# Fitting a nanobody to an archaeal aminotransferase

The surface this nanobody covers is made of two helical stretches and their neighbouring loops, with aromatic and aliphatic side chains lying among polar and acidic ones. It belongs to a class III-fold, pyridoxal phosphate-dependent aminotransferase from a Candidatus Poseidoniales archaeon.

The target, possibly one domain of the enzyme: MTTNPRALETAVAVLGQITPELRTNIRERGNELVEKLTALAEKMPEIILKVQGTGLLCSAELDPETHQVVGFGQVEELCRTMGLGIIHGGKNALRFTPHFGITSEEIDLIIEIVERALIFHANDNS

The starting nanobody: QVQLQESGGGLVQPGGSLRLSCAASGTIIERNLMGWYRQAPGKERELVASINKSGNTLYAESVEGRFTISRDNVKNTLYLQMNSLKPEDTAMYYCRDFSGGSWGQGTQVTVSS

Co-folded model of the target and the binder:
């Protein structure tokens, strides 16, 4: 985040628009997202090494020996191709920054797209 | 060293069809994740279709139902069948081996009346 005055003024204006209803959604849907990503990681412990989140800001770290996040044909690109706009961060992690009004149905779609991308990318030698 | 050569592009009317081919050497298409990208003028390359080692496919939302990626393992060739073409499909099309590889020169697809 920048520290110039225009950036700070914009951030203050955005925060002033967060209603109690949106704050509740951020908390509840953020917990839901982390829980569902964690459940996915439990299904794929050799692929998803770590899930962390605070509010709607979540990350899933992938094992670089099986899945790279960044690169042509890699997980970030596959997700984006299927319509999920995610970014990368950390040392090989998918980072999720959904809109504040996200619904449970949209969270389910995020999990589905991530799972499809990971399975599609898997290096199947059998 | 991987070499990829795209062909089959051309000028076609809206609603028409084209089949692109990607001949590969230095890699085995059957054993790698492969994909087709496109790049329209002034835009970044975007992945439009991919096929994995098991033969499962993945498509961009904008082309799903209209494009079909496939491969011929005997000829070591990747294909993109493009049906119901739209002006927004106009782009240079490239194939790529995701395990390493380089870009080829691409093949131009132009959809215009």

All structures and outcomes here come from computation, not experiment. Numbering runs sequentially along each chain and follows no antibody scheme.

At the outset, the nanobody's Leu33 in CDR1 and Ser50, Asn52 and Leu58 in CDR2 gather around target Phe120, while its framework and CDR3 cover target Phe72 and Glu77. Each mutant is compared with the parent, the best design so far.

## Leu58→Trp

The binder's Leu58 rests against target Leu78, Thr81, Met82 and Phe120. Should tryptophan here go into affinity maturation?

No; it is predicted to undermine binding severely, and leucine stays. The mutant finds no reliable binding position, perhaps because the indole is too bulky for this site.

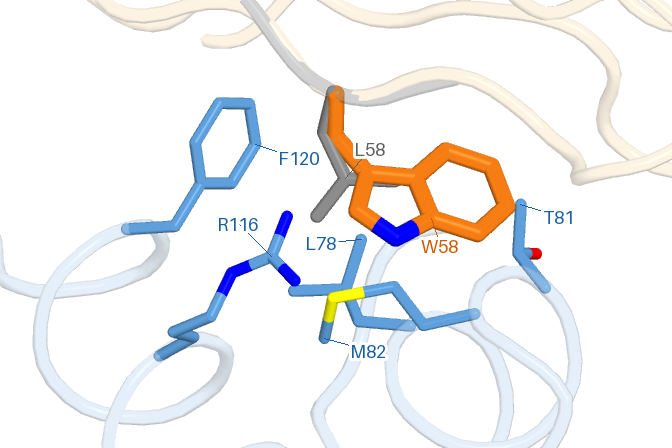
Leu58→Trp laid onto the parent's pose, with the old side chain gray, the new one orange, and target Leu78, Thr81, Met82 and Phe120 blue. Each close-up shows one of several predicted models, with close polar atoms joined by dashes; the text follows the consensus of the predictions, so the two can differ.

## Tyr59→Gln

Next along CDR2, Tyr59 only grazes target Thr81. Does glutamine favour or disfavour complex formation?

Neither, by prediction, so tyrosine stays. Glutamine makes the same glancing contact, suggesting that the ring contributes little.

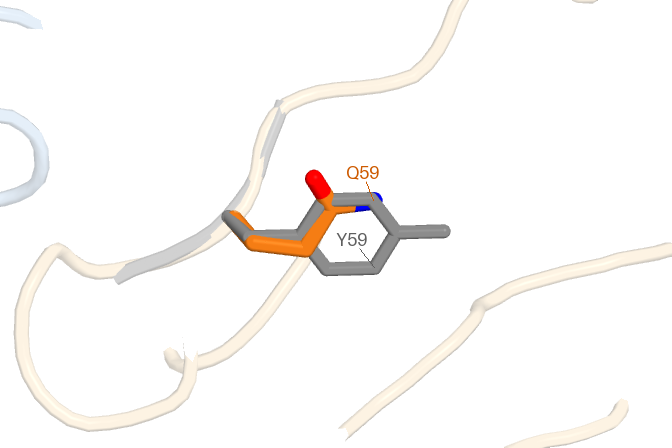
Tyr59→Gln, with no target residue near enough to draw.

## Leu58→Arg

Arginine now replaces the binder's leucine amid target Leu78, Thr81, Met82 and Phe120. Does this mutant match, exceed or fall short of the parent?

Its predicted binding falls far short, and it is dropped. No convincing complex emerges; a long, charged side chain probably suits these greasy surroundings poorly.

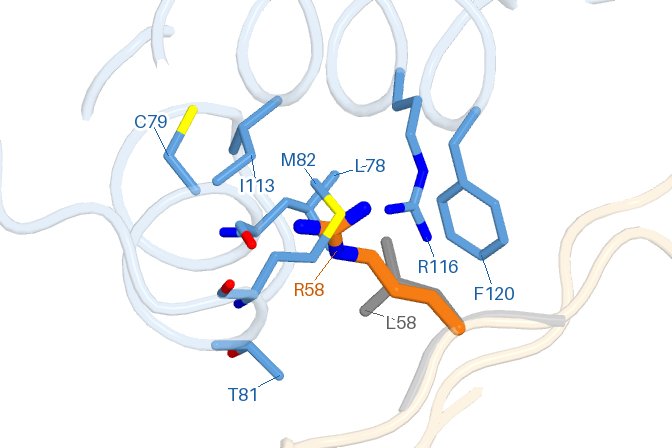
Leu58→Arg laid onto the parent's pose, near target Leu78, Met82, Arg116 and Phe120.

## Asn56→Gln

Asn56 in CDR2 brushes target Phe120. Does lengthening it to glutamine improve binding?

No, the prediction is roughly neutral, and the parent stands. Glutamine lies against Phe120 and hydrogen-bonds to target Asn123, but that bond may merely replace one with water.

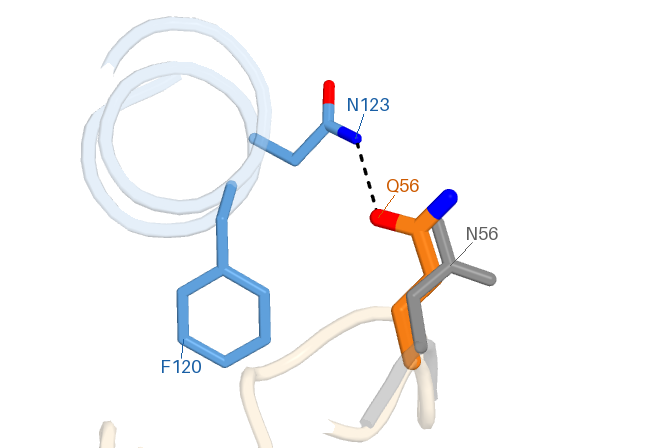
Asn56→Gln beside target Phe120 and Asn123.

## Asn56→Met

Take the same asparagine, with its faint touch on target Phe120, and make it methionine. Does binding suffer?

No, it is predicted to improve, and this mutant becomes the parent. Met56 settles against target Ile119 and Phe120, where a flexible, nonpolar chain plausibly covers hydrophobic surface better than a short amide.

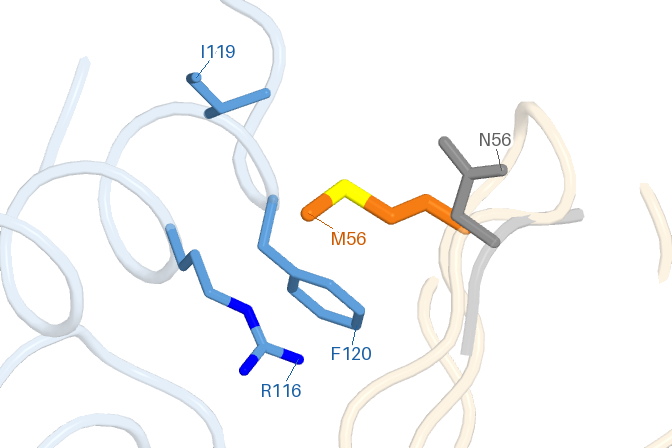
Asn56→Met beside target Arg116, Ile119 and Phe120.

## Leu58→Glu

Return to the binder's Leu58, seated on target Leu78, Thr81, Met82 and Phe120. Is glutamate worth carrying forward?

No; computed binding is far worse. Glu58 keeps Met82 and Phe120 and forms a salt bridge with target Arg116, but lets go of Leu78 and Thr81. The binder's Leu47 also loses its packing with Thr81, and its Glu61 a backbone hydrogen bond to that residue. The ion pair apparently cannot repay the disrupted fit.

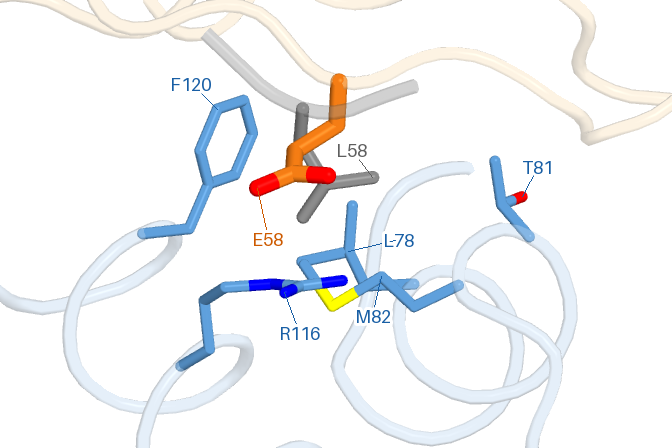
Leu58→Glu among target Leu78, Thr81, Met82, Arg116 and Phe120.

## Ser50→Asn

Ser50 in CDR2 sits against target Phe120. Is the complex favoured or disfavoured by asparagine?

Strongly disfavoured in the prediction, so serine stays. Asn50 still meets Phe120; elsewhere, binder Glu61 gains contact with target Gly83, and binder Tyr37 loses its hydrogen bond to the backbone of target Gly73. These small shifts do not explain so large a loss.

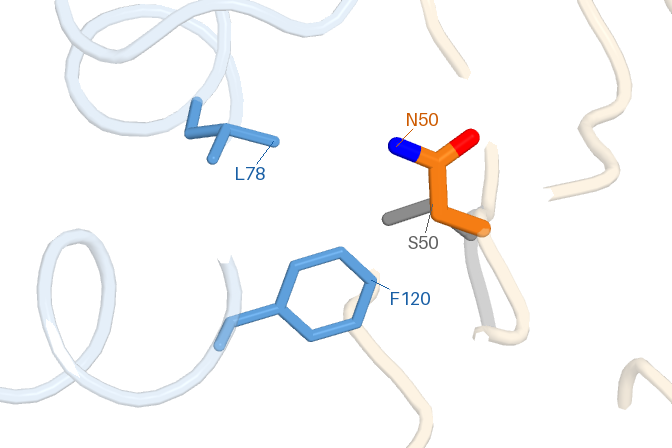
Ser50→Asn beside target Leu78 and Phe120.

## Leu33→Arg

In this parent, Leu33 of CDR1 leans on target Phe120 and His121. Does an arginine mutant equal, surpass or trail it?

It surpasses it in modelled binding and becomes the new parent. Arg33 keeps Phe120, hydrogen-bonds to target His121 and the Gly73 backbone, and lies against target Asp124 in a salt bridge. Binder Tyr37 gives up its own bond to Gly73. A polar side chain may suit this partly polar site better than leucine.

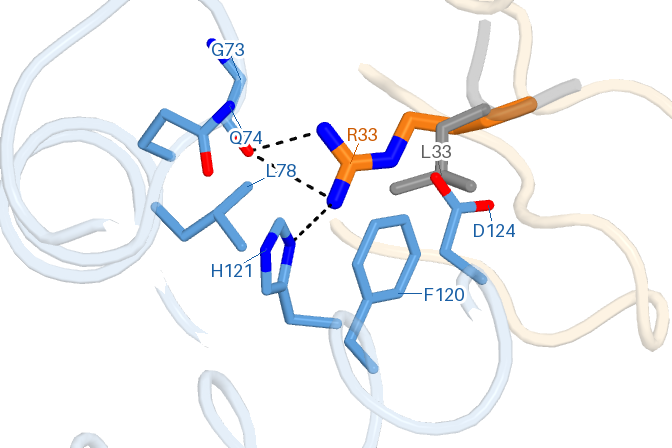
Leu33→Arg among target Gly73, Phe120, His121 and Asp124.

## Tyr59→His

The binder's Tyr59 now skims target Thr81 and Met82. Does histidine improve binding?

No, predicted binding hardly moves, and tyrosine stays. Histidine touches both just as lightly, and a new contact between binder Ser54 and target Asn123 brings no evident gain.

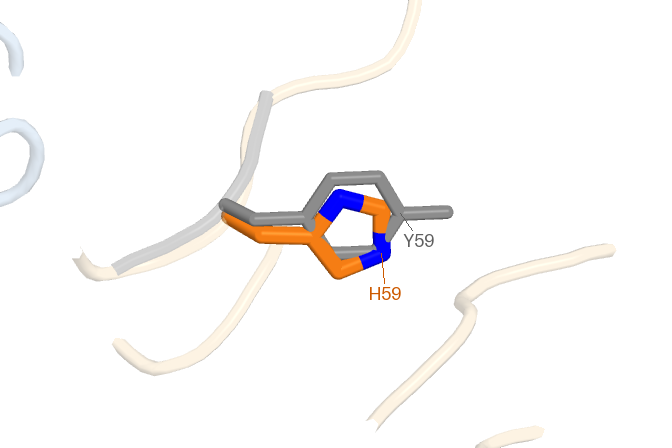
Tyr59→His, with no target residue close enough to show.

## Arg33→Asn

The binder's Arg33 engages target Gly73, Phe120, His121 and Asp124. Does exchanging it for asparagine hurt?

No, the computed effect is essentially neutral, though arginine stays. Asn33 touches only Phe120. Binder Tyr37 regains Gly73 and binder Phe98 reaches Phe120, while binder Leu58 and Glu61 lose their contacts with target Thr81. Either these shifts compensate, or arginine's salt bridge matters less than it appears to.

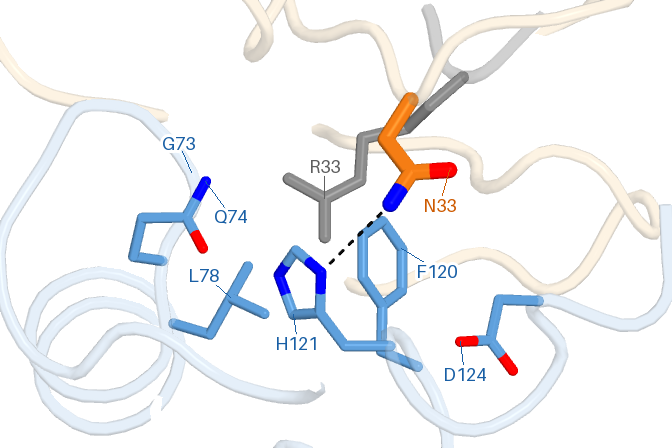
Arg33→Asn with target Gly73, Phe120, His121 and Asp124.

## Ser50→Gly

Glycine removes the side chain that binder Ser50 holds against target Phe120. Does it belong in a maturation round?

It is optional; predicted binding seems unaffected, and serine is kept. Gly50 scarcely reaches Phe120, and binder Lys53 stops packing against target Asp124. Possibly in compensation, binder Phe98 meets Phe120 and Tyr37 bonds to target Gly73.

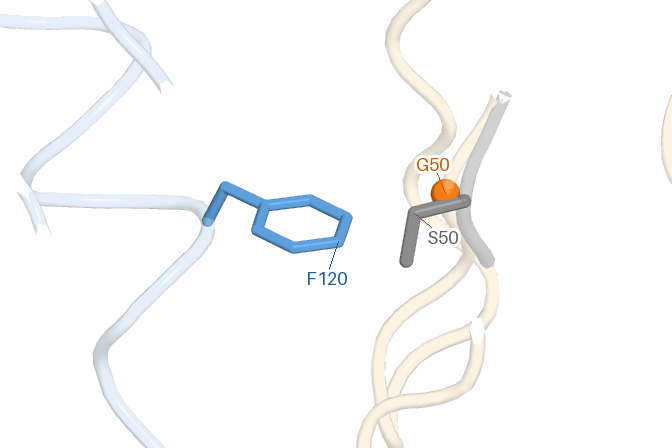
Ser50→Gly beside target Phe120.

## Ser54→Glu

Ser54 in CDR2 lightly touches target Asn123. Does glutamate favour or disfavour the complex?

Neither, as modelled, and the parent stands. Glu54 rests more fully on Asn123, and binder Tyr37 recovers its bond to target Gly73. The added contact is probably too peripheral to matter.

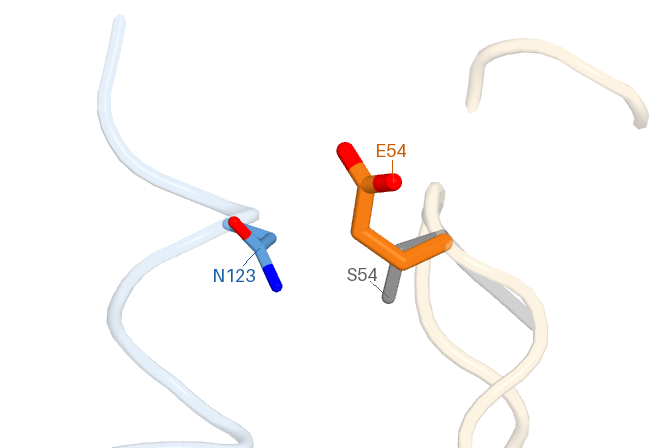
Ser54→Glu beside target Asn123.

## Ser54→Asp

Now the shorter acid, aspartate, replaces that serine at the fringe of target Asn123. Is the parent's binding retained, exceeded or diminished?

Retained, by prediction, and serine stays. Asp54 makes no lasting target contact, while binder Tyr37 again bonds to target Gly73. The interface seems to ask little of position 54.

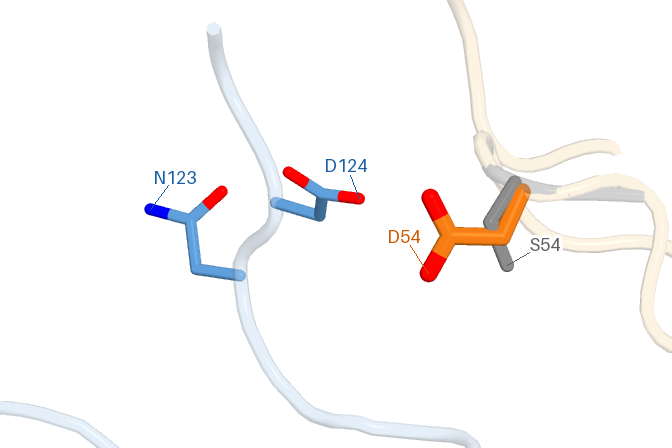
Ser54→Asp near target Asn123 and Asp124.

## Thr57→Gly

Thr57 in CDR2 makes only marginal contact with target Phe120. Does glycine strengthen binding?

No, the prediction is about level, and threonine stays. Gly57 is equally marginal, and binder Met56 slips off target Ile119 at no apparent cost, so that contact may be dispensable.

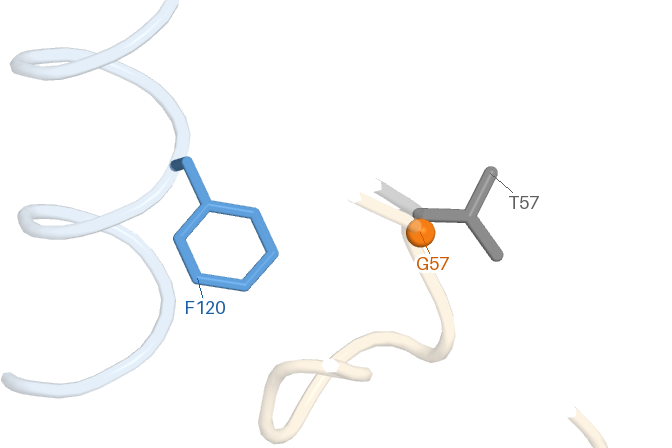
Thr57→Gly near target Phe120.

## Thr57→Arg

Suppose the same threonine, just within reach of target Phe120, becomes arginine. Does that harm binding?

No, the expected effect is neutral, and the parent is unchanged. Arg57 only brushes target Arg116 and Phe120, presumably leaving its charge in water.

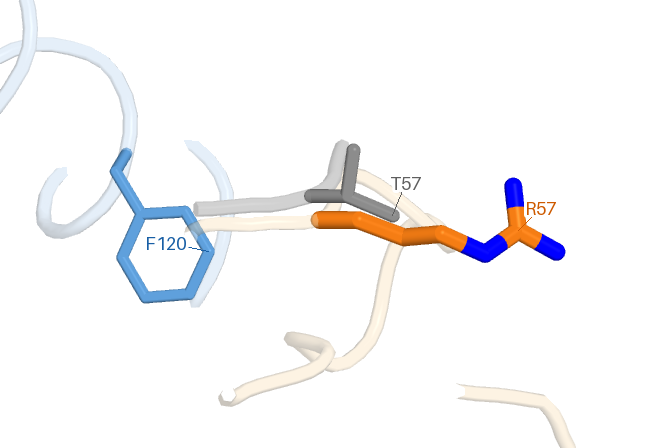
Thr57→Arg near target Phe120.

## Tyr59→Val

The binder's Tyr59 remains at the edge of target Thr81 and Met82. Should valine go forward?

It could, since modelled binding is much the same, but tyrosine is kept. Valine grazes the same pair, and binder Tyr37 regains target Gly73. Position 59 appears indifferent to the side chains tried.

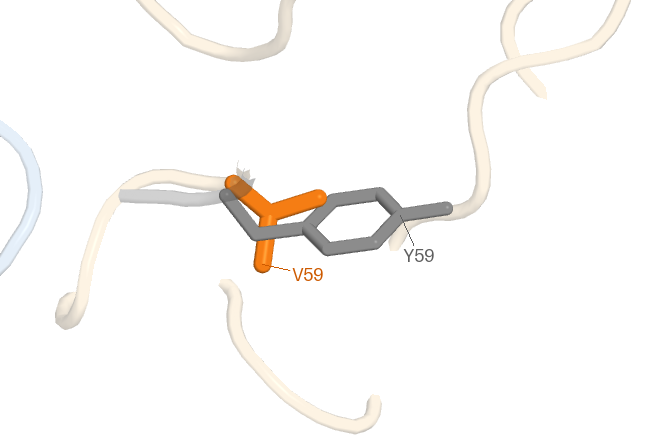
Tyr59→Val, with no target residue within drawing distance.

## Met56→Gln

The binder's Met56 lies across target Ile119 and Phe120. Is complex formation helped or hindered by glutamine?

Neither, in the prediction, and methionine stays. Gln56 keeps Phe120 and trades Ile119 for a hydrogen bond to target Asn123, while binder Tyr37 regains target Gly73. Glutamine also ties with asparagine in the starting design, so it may lie between asparagine and methionine, or its effect may depend on the parent.

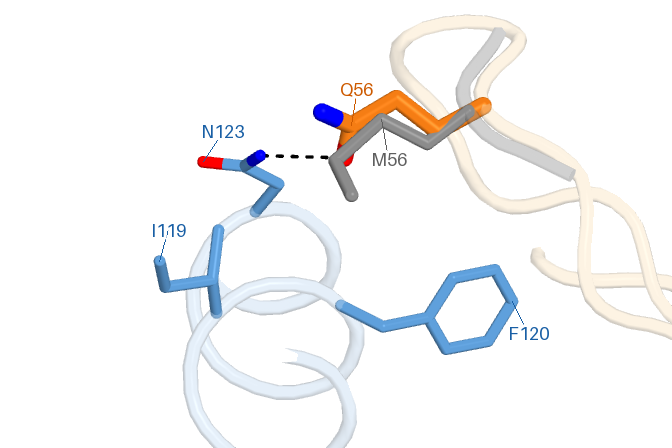
Met56→Gln beside target Ile119, Phe120 and Asn123.

## Ser50→Trp

Tryptophan replaces the binder's Ser50 against target Phe120. Does this mutant match, beat or fall behind the parent?

It matches it in predicted binding, and serine stays. Trp50 spans target Phe72 and Phe120 without a net gain. There is evidently room here, so size alone is unlikely to explain the loss with asparagine in an earlier parent.

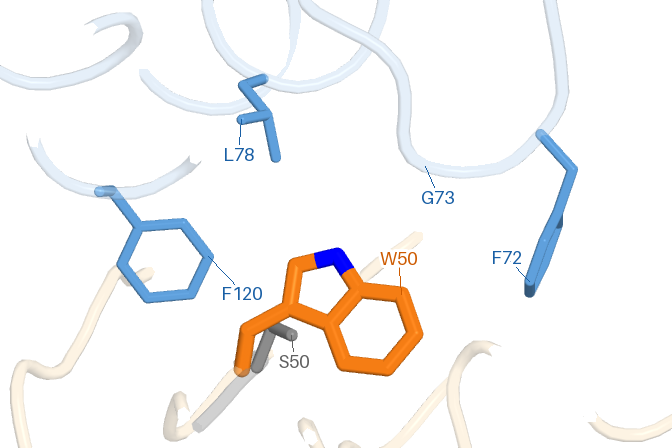
Ser50→Trp among target Phe72, Gly73, Leu78 and Phe120.

## Leu33→Arg + Asn56→Met

The best design carries Leu33→Arg + Asn56→Met. It is predicted to bind far better than the starting nanobody, with a confidently modelled interface.

Its sequence: QVQLQESGGGLVQPGGSLRLSCAASGTIIERNRMGWYRQAPGKERELVASINKSGMTLYAESVEGRFTISRDNVKNTLYLQMNSLKPEDTAMYYCRDFSGGSWGQGTQVTVSS

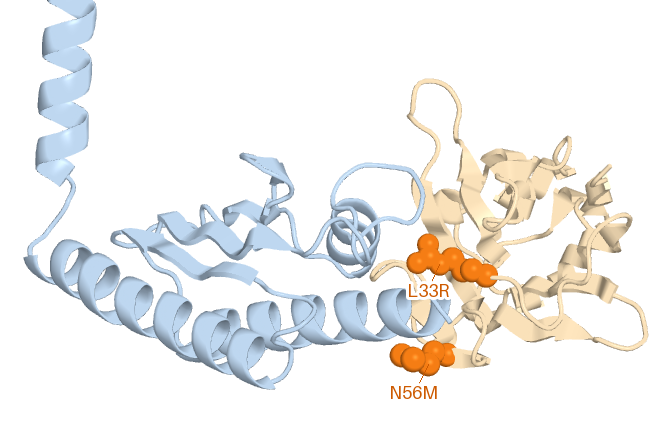
The final complex, with the target pale blue, the binder pale orange, and the Arg33 and Met56 side chains as orange spheres.

What, then, does this target want? The predictions favour a binder that surrounds target Phe120 with positions 33, 50, 52, 56 and 58. Alongside, binder Tyr37, Arg96 and Trp103 cover target Phe72, and binder Leu47 meets target Glu77 and Thr81, although no mutation tests those residues.

At binder position 58, the predictions favour leucine, moderate in size and nonpolar. At 56 they favour a longer chain that reaches Phe120: methionine, with glutamine comparable. At 33 they favour a polar residue over leucine: arginine, with asparagine comparable. Positions 54, 57 and 59 tolerate every replacement tried and reward none.

The mutations to avoid are those bringing bulk or either charge to 58, and asparagine at 50, where serine, glycine and tryptophan all serve. A new hydrogen bond or salt bridge is no guarantee of better predicted binding, especially when it costs hydrophobic packing.